# Designing a minibinder for ribosomal protein uL22

The target is large ribosomal subunit protein uL22.

Target sequence: MSKALLRFVRLSPTKARLIARQIQGMNAELAIASLEFTPNKAARVLSKVVASAVANGSLDAKSALIVSCRVDAGPVLRRSIPRAKGRATAIRKPTSHVFVEVAEGKEMKSSKSHKKNQAEGK

Starting binder: DDDDDDDDDEDDEDIILQIFLALIRFKNEIAKALKKLEDDGSDDKKEKEELEEQLEELERNIERHKRELKEMKDQ

The two are predicted to dock like this:
């Protein structure tokens, strides 16, 4: 099992959770590629986190399964935008913490071993 | 210019639709890879089986995303 955490990412947690829900249970290679084809910032970030989780465990993305993809709300960054009359408007910039766990083991496909030629088992 | 938050305003339906379309594009890429193996006359059955597994997983995920889109429209 391998994991990656990316904290303080400038993403809306709500949007990121939608994407995390869609990729949960997917093969990691499939998820990474699908997210890279998605023209969405949250998708690109999640793709990187999944790739990092795979790399952290030195797993083969072809055989890695996304066990958990979770997005926690981080601190909301508060910025002020100058306005006319010298007033400043508070702008909320949400952040997220993206947590991905991947595991080798083919949970969505019967037990394929490291090489995955067929259901040959070990 | 260095702010990356303009994507955060997309509708939930748009996000799921974008993922659905991305899965279809990825399916096409896998189909291209399978055709290339066939054109090369490769005996690499491992690669072919891996691509077929990915295609099956993509089809399952495409169906799941399609259902999610329908559920959101039914709200």
């Amino acid at each position: 099992m391998s994991k990656a955490l990316l904290r303080f990412v400038r993403l809306s947690p709500t949007k990121a959770r939608l994407i995390a829900r869609q990729i949960q249970g997917m093969n990691a290679e499939l998820a990474i590629a699908s997210l890279e084809f998605t023209p969405n910032k949250a998708a690109r970030v999640l793709s990187k986190v999944v790739a990092s989780a795979v790399a952290n465990g030195s797993l083969d993305a072809k055989s890695a399964l996304i066990v958990s993809c979770r997005v926690d709300a981080g601190p909301v960054l508060r910025r002020s935008i100058p306005r006319a009359k010298g007033r400043a408007t508070a702008i909320r910039k949400p952040t997220s913490h993206v947590f991905v766990e991947v595991a080798e083991g083919k949970e969505m496909k019967s037990s394929k071993s490291h090489k995955k030629n067929q259901a040959e088992g070990k | 210019d260095d702010d990356d938050d303009d994507d955060d305003d997309e509708d939930d339906e748009d996000i799921i639709l974008q993922i659905f379309l991305a899965l279809i594009r990825f399916k096409n890429e896998i189909a291209k890879a399978l055709k290339k193996l066939e054109d090369d006359g490769s005996d690499d059955k491992k690669e072919k089986e891996e691509l077929e597994e990915q295609l099956e997983e993509l089809e399952r995920n495409i169906e799941r995303h399609k259902r999610e889109l329908k559920e959101m429209k039914d709200q």

All structures and outcomes here are computed predictions, plausible but unverified by measurement.

## The acidic N-terminus and the binder's helices

What is the effect of E10N+L23F+E53L on binding?

Prediction: Neutral. The substitutions remove negative charges from the binder's loop and helix 3 and add an aromatic ring to helix 2. Neither this variant nor the starting design docks convincingly, so contacts cannot be compared. The starting design remains the parent, the best design so far, on which each variant is built.

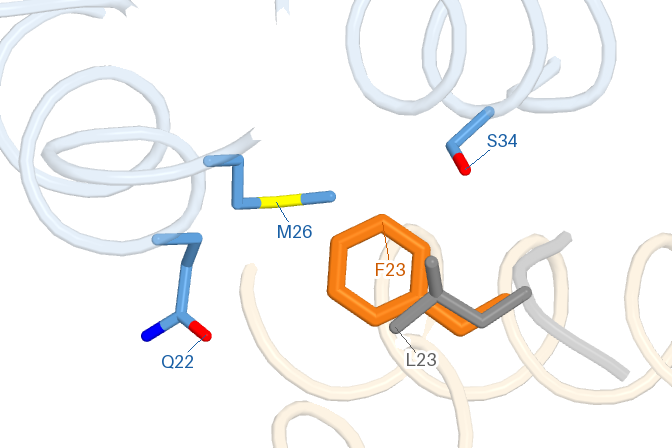
L23F near target Q22, M26 and S34, with the old side chain gray, the new one orange and target residues blue. In every panel, a dashed line is a polar contact in that particular model; some don't hold up in repeat predictions, and the text doesn't count them.

If we introduce D7E+E57R, should we expect the binder to improve?

Prediction: No, expect no meaningful change. Lengthening an acid in helix 1 and reversing a charge in helix 3 leave the binder's placement uncertain. Neither substitution is kept.

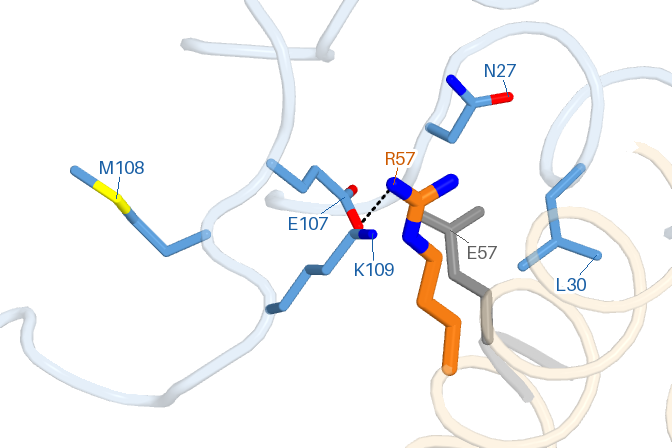
E57R with target N27, L30, E107, M108 and K109.

Would D4E+E50Q+R64K be a step backward?

Prediction: No, more like standing still. These are mild changes: D4E in helix 1 and R64K in helix 3 preserve charge, while E50Q in helix 3 turns an acid into its amide. No reliable binding mode emerges, and the parent stays.

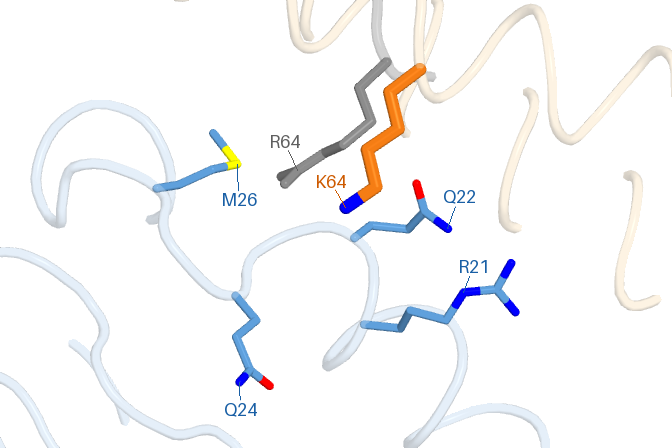
R64K with target R21, Q22, Q24 and M26.

Is E10R+E57K favourable or unfavourable for binding?

Prediction: Neither; it looks neutral. Acids in the loop and helix 3 become bases, yet the binder still has no well-defined place on the target. The variant is set aside.

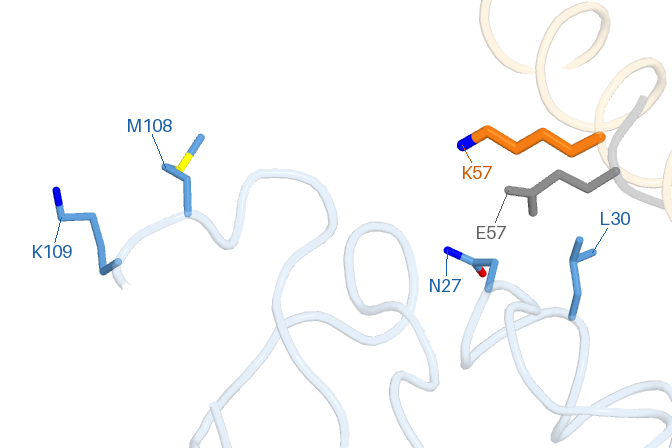
E57K with target N27, L30, M108 and K109.

## Around target Q22, E29 and L30

True or false: with A22G+Q54R+H65F, the binder no longer binds as well as the parent?

Prediction: False; it is expected to bind better. The binder now takes up a defined position. In helix 3, R54 forms a salt bridge with target E29 and rests against target K62, while F65 lies against target Q22. In helix 2, G22 only grazes target S34, F37 and T38.

The charge pair and the ring may anchor helix 3, and glycine may let helix 2 come closer, but their contributions cannot be separated. This variant becomes the parent.

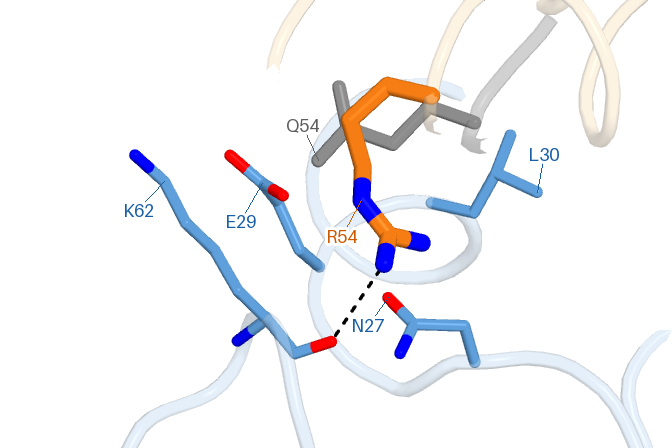
Q54R with target N27, E29, L30 and K62.

What does E57M do to binding?

Prediction: Positive. The glutamate in helix 3 hardly reaches target N27 and L30, whereas methionine settles against both and against target E107. Binder N61 gains a hydrogen bond to target E107, although the binder's own E29 loses contact with target F37.

A flexible, nonpolar side chain probably suits the neighbouring leucine and avoids placing an acid beside target E107. Arginine and lysine brought no gain here earlier, but they came with other substitutions in a binder that was not yet reliably docked. E57M is carried forward.

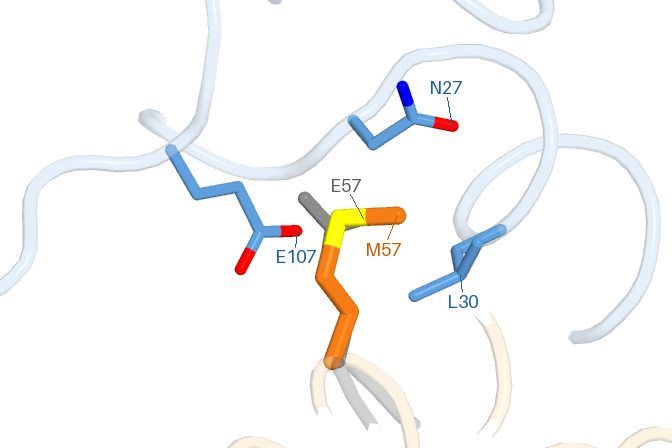
E57M with target N27, L30 and E107.

## Helices 2 and 3 along target I19 to P39

Should we expect Q18Y+I19M to improve the binder?

Prediction: Yes, a large improvement is expected. In helix 2, binder Q18 contacts only target P39, while tyrosine covers target T38 as well. Binder M19 keeps the isoleucine's contacts with target I19 and L35, adds target Q22 and T38, and makes backbone hydrogen bonds with target S34 and T38. Binder L21 now meets target F37, and binder L23 meets target L30.

The broad ring and the longer, unbranched methionine seem to seat the whole helix more snugly. The credit belongs to the pair, and both pass into the parent.

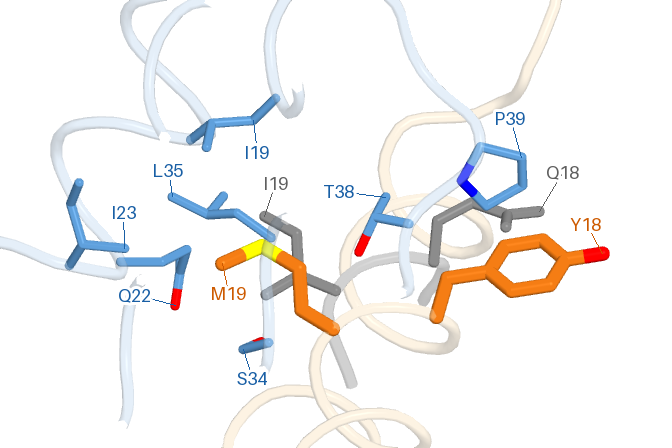
Q18Y+I19M with target I19, Q22, I23, S34, L35, T38 and P39.

Would L21M+R54M set this binder back?

Prediction: Yes, modelled binding worsens greatly. Binder position 21 moves from target F37 to P39. Binder M54 touches target E29 and L30 but cannot replace the arginine's salt bridge. The binder shifts: its R25, F26 and E29 gain contacts with target F37, while its D12 loses a salt bridge to target K15, its I16 leaves target L18 and its Y18 leaves target T38.

Either substitution could cause the shift, and the new contacts apparently fail to compensate. The parent is unchanged.

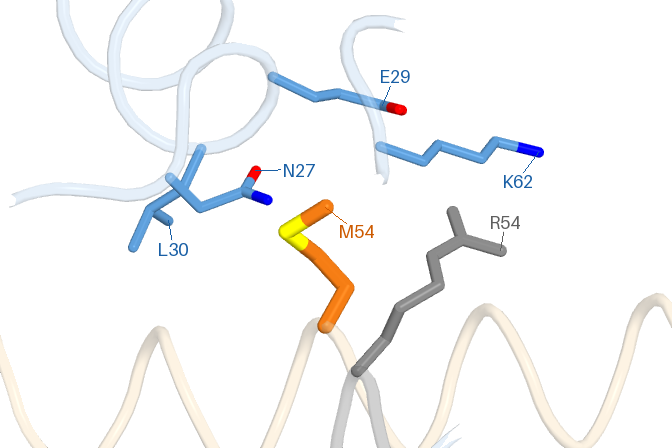
R54M with target N27, E29, L30 and K62.

Does L58M+N61Q+F65M count as favourable or unfavourable?

Prediction: Strongly unfavourable. All three lie in helix 3, where M58 retains the leucine's contact with target L30. Binder Q61 keeps target M26 and reaches target L30, but lacks the asparagine's hydrogen bond to target E107. Binder M65 merely brushes target Q22 and M26, where the ring had rested on Q22.

Losing the hydrogen bond, the flat aromatic surface or both is the likely cost. None of these is kept.

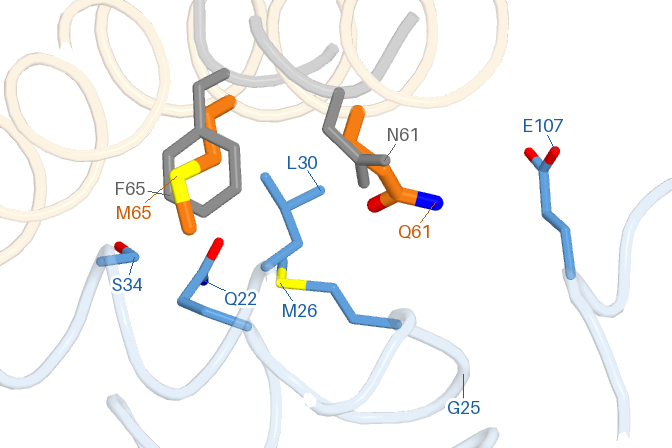
N61Q+F65M with target Q22, G25, M26, L30, S34 and E107.

## The patch at target E29, L30 and A33

True or false: L21I+R25Y+F26H leaves the binder weaker than the parent?

Prediction: True, it is expected to bind less well. In helix 2, positions 21 and 25 both stay against target F37. Binder F26 spans target E29, L30 and A33, but the smaller, more polar histidine reaches only A33, and binder L23 also loses target L30. Thinner coverage of this patch plausibly explains the decline, and the parent stands.

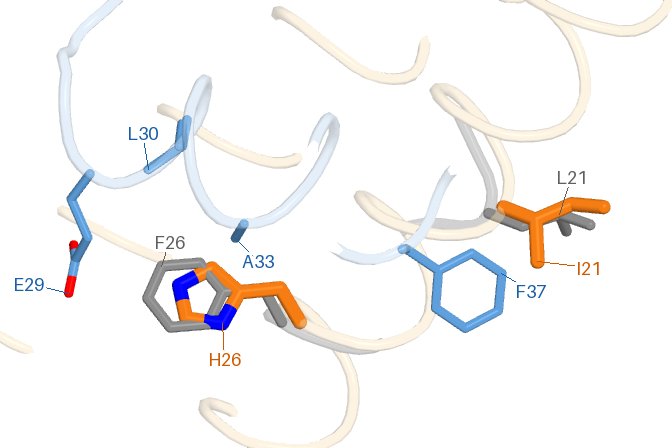
L21I+F26H with target E29, L30, A33 and F37.

How does F26R+R60A affect binding?

Prediction: Negative. Binder R26 forms a salt bridge with target E29 and still meets target A33, but both it and binder L23 lose target L30. In helix 3, A60 gives up the arginine's faint contacts with target E107 and K109.

Binder R54 already pairs with target E29, so another charge there may be a poor trade for burying a leucine, although R60A could also contribute. The variant is dropped.

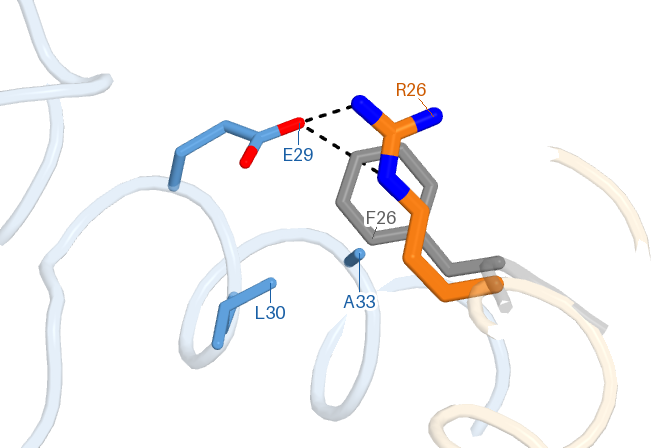
F26R with target E29, L30 and A33.

If we introduce D5E+F26I+R54K, should binding improve?

Prediction: No, expect a large decline. Binder I26 is nonpolar but contacts only target A33, which suggests that the ring's reach matters too. Binder K54 keeps the salt bridge with target E29 but no longer lies against target K62. In helix 1, E5 loses a marginal contact with target K93, and binder M19 loses its backbone hydrogen bond with target T38. No single substitution can be blamed, and the parent is retained.

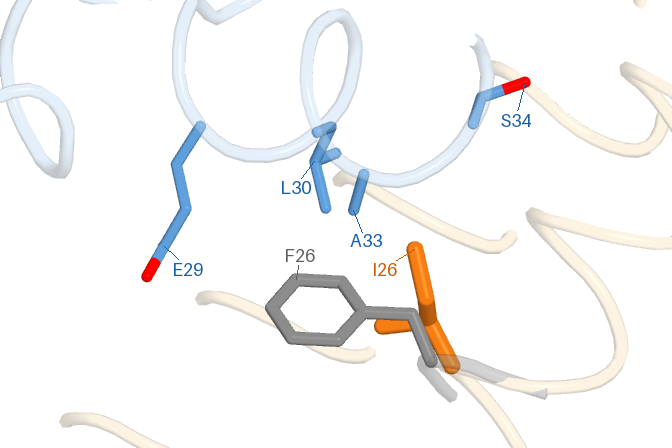
F26I with target E29, L30, A33 and S34.

## Around target K15, Q22 and P39

Would E10M+F20L+L58A be a step backward?

Prediction: No, a step forward. In the binder's loop, M10 preserves a backbone hydrogen bond with target K15 and adds nonpolar contact with target P39. Binder L20 skims target S34, as the phenylalanine did. Binder A58 still meets target L30 despite its smaller size, and binder F65 now reaches target M26.

Covering the proline may help, as may reducing bulk beneath helix 3, but neither is tested alone. All three substitutions enter the parent.

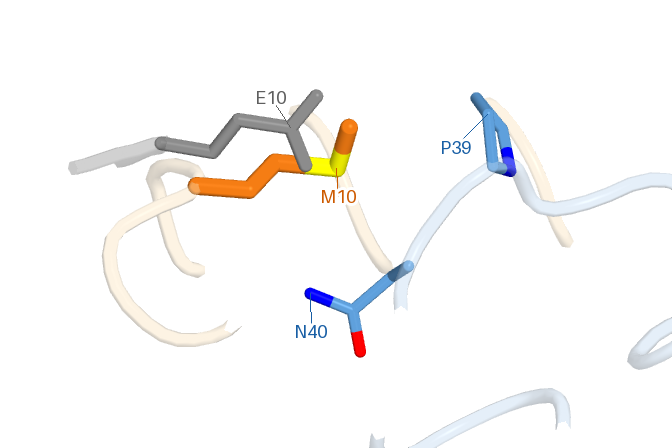
E10M with target P39 and N40.

Is I16R+F65K+R67H favourable or unfavourable for binding?

Prediction: Unfavourable, by a wide margin. In helix 2, R16 keeps target Q22 but loses the isoleucine's contact with target L18. In helix 3, K65 trades packing against target Q22 and M26 for a hydrogen bond to the Q22 backbone, and H67 loses a slight contact with target S111.

Binder D12 also loses its salt bridge to target K15, binder I15 leaves target N40, and binder M19 leaves target I19. New contacts with target S34 and L30 do not appear to offset this. Charged side chains probably fit poorly where nonpolar ones covered target L18 and M26. The parent stays.

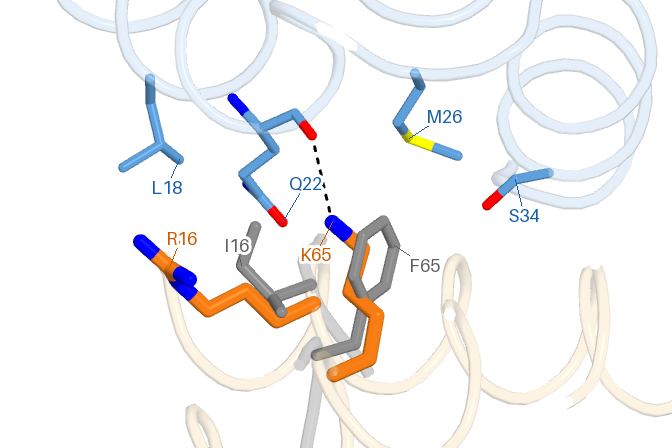
I16R+F65K with target L18, Q22, M26 and S34.

## Along helices 3 and 2

True or false: with E49R, the binder holds the target less well than the parent does?

Prediction: False; it is expected to bind about as well. Neither side chain at this helix 3 position makes lasting contact with the target, which probably explains why reversing the charge matters so little. It is not carried forward.

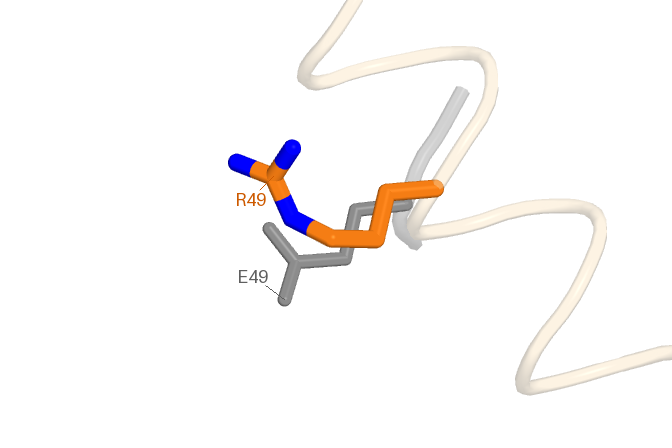
E49R, with no target residue near enough to draw.

What is the effect of L20E on binding?

Prediction: Neutral. Like leucine, glutamate at this helix 2 position only grazes target S34, so the site seems tolerant. Binder M19 loses contact with target I19 and its backbone hydrogen bond with target T38, and the contacts do not explain why this costs so little. The parent keeps L20.

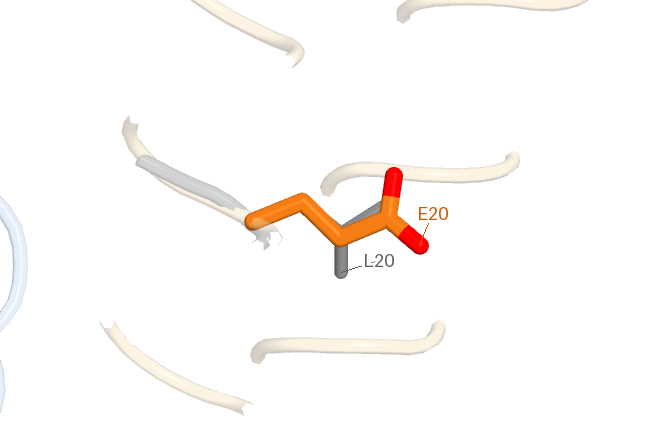
L20E, with no target residue close enough to be shown.

## The whole interface

The best design carries A22G+Q54R+H65F, E57M, Q18Y+I19M and E10M+F20L+L58A. It is predicted to bind far better than the starting design, with a confidently modelled interface.

Best design: DDDDDDDDDMDDEDIILYMLLGLIRFKNEIAKALKKLEDDGSDDKKEKEELEERLEMAERNIERFKRELKEMKDQ

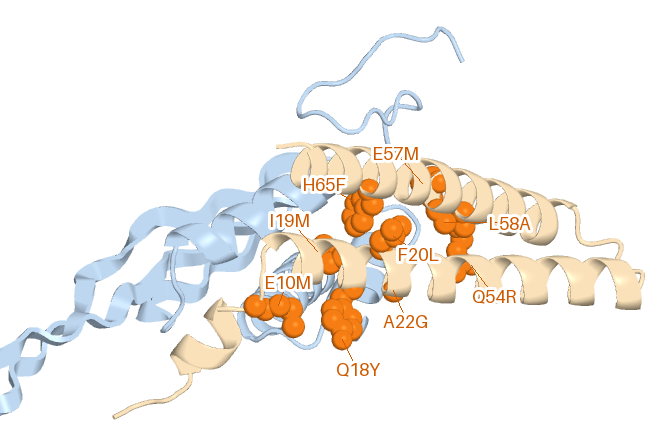
The final complex, with the target pale blue, the binder pale orange and side chains that differ from the start as orange spheres.

What does this target want from a binder?

The predictions favour a largely nonpolar face on helix 2. Binder I15 and I16 cover target L18, binder Y18 spreads over target F37 to P39, and a flexible binder M19 reaches target I19, Q22, L35 and T38. Binder L21 meets target F37, while binder L23 and the aromatic F26 cover target L30. In the loop, M10 adds contact with target P39.

On helix 3, they favour methionine at 57 beside target N27 and E107 and phenylalanine at 65 against target Q22 and M26, with alanine accommodated at 58. Polar links complete the interface: binder D7, D12, E53 and R54 form salt bridges with target R44, K15, K106 and E29 respectively, and binder N61 hydrogen-bonds to target E107.

The predictions argue against replacing the rings at binder positions 26 and 65, putting a charge at 16, or giving up R54 or N61, though each warning comes from variants with several substitutions. Changing the charge at binder positions 20 or 49 is expected to offer little.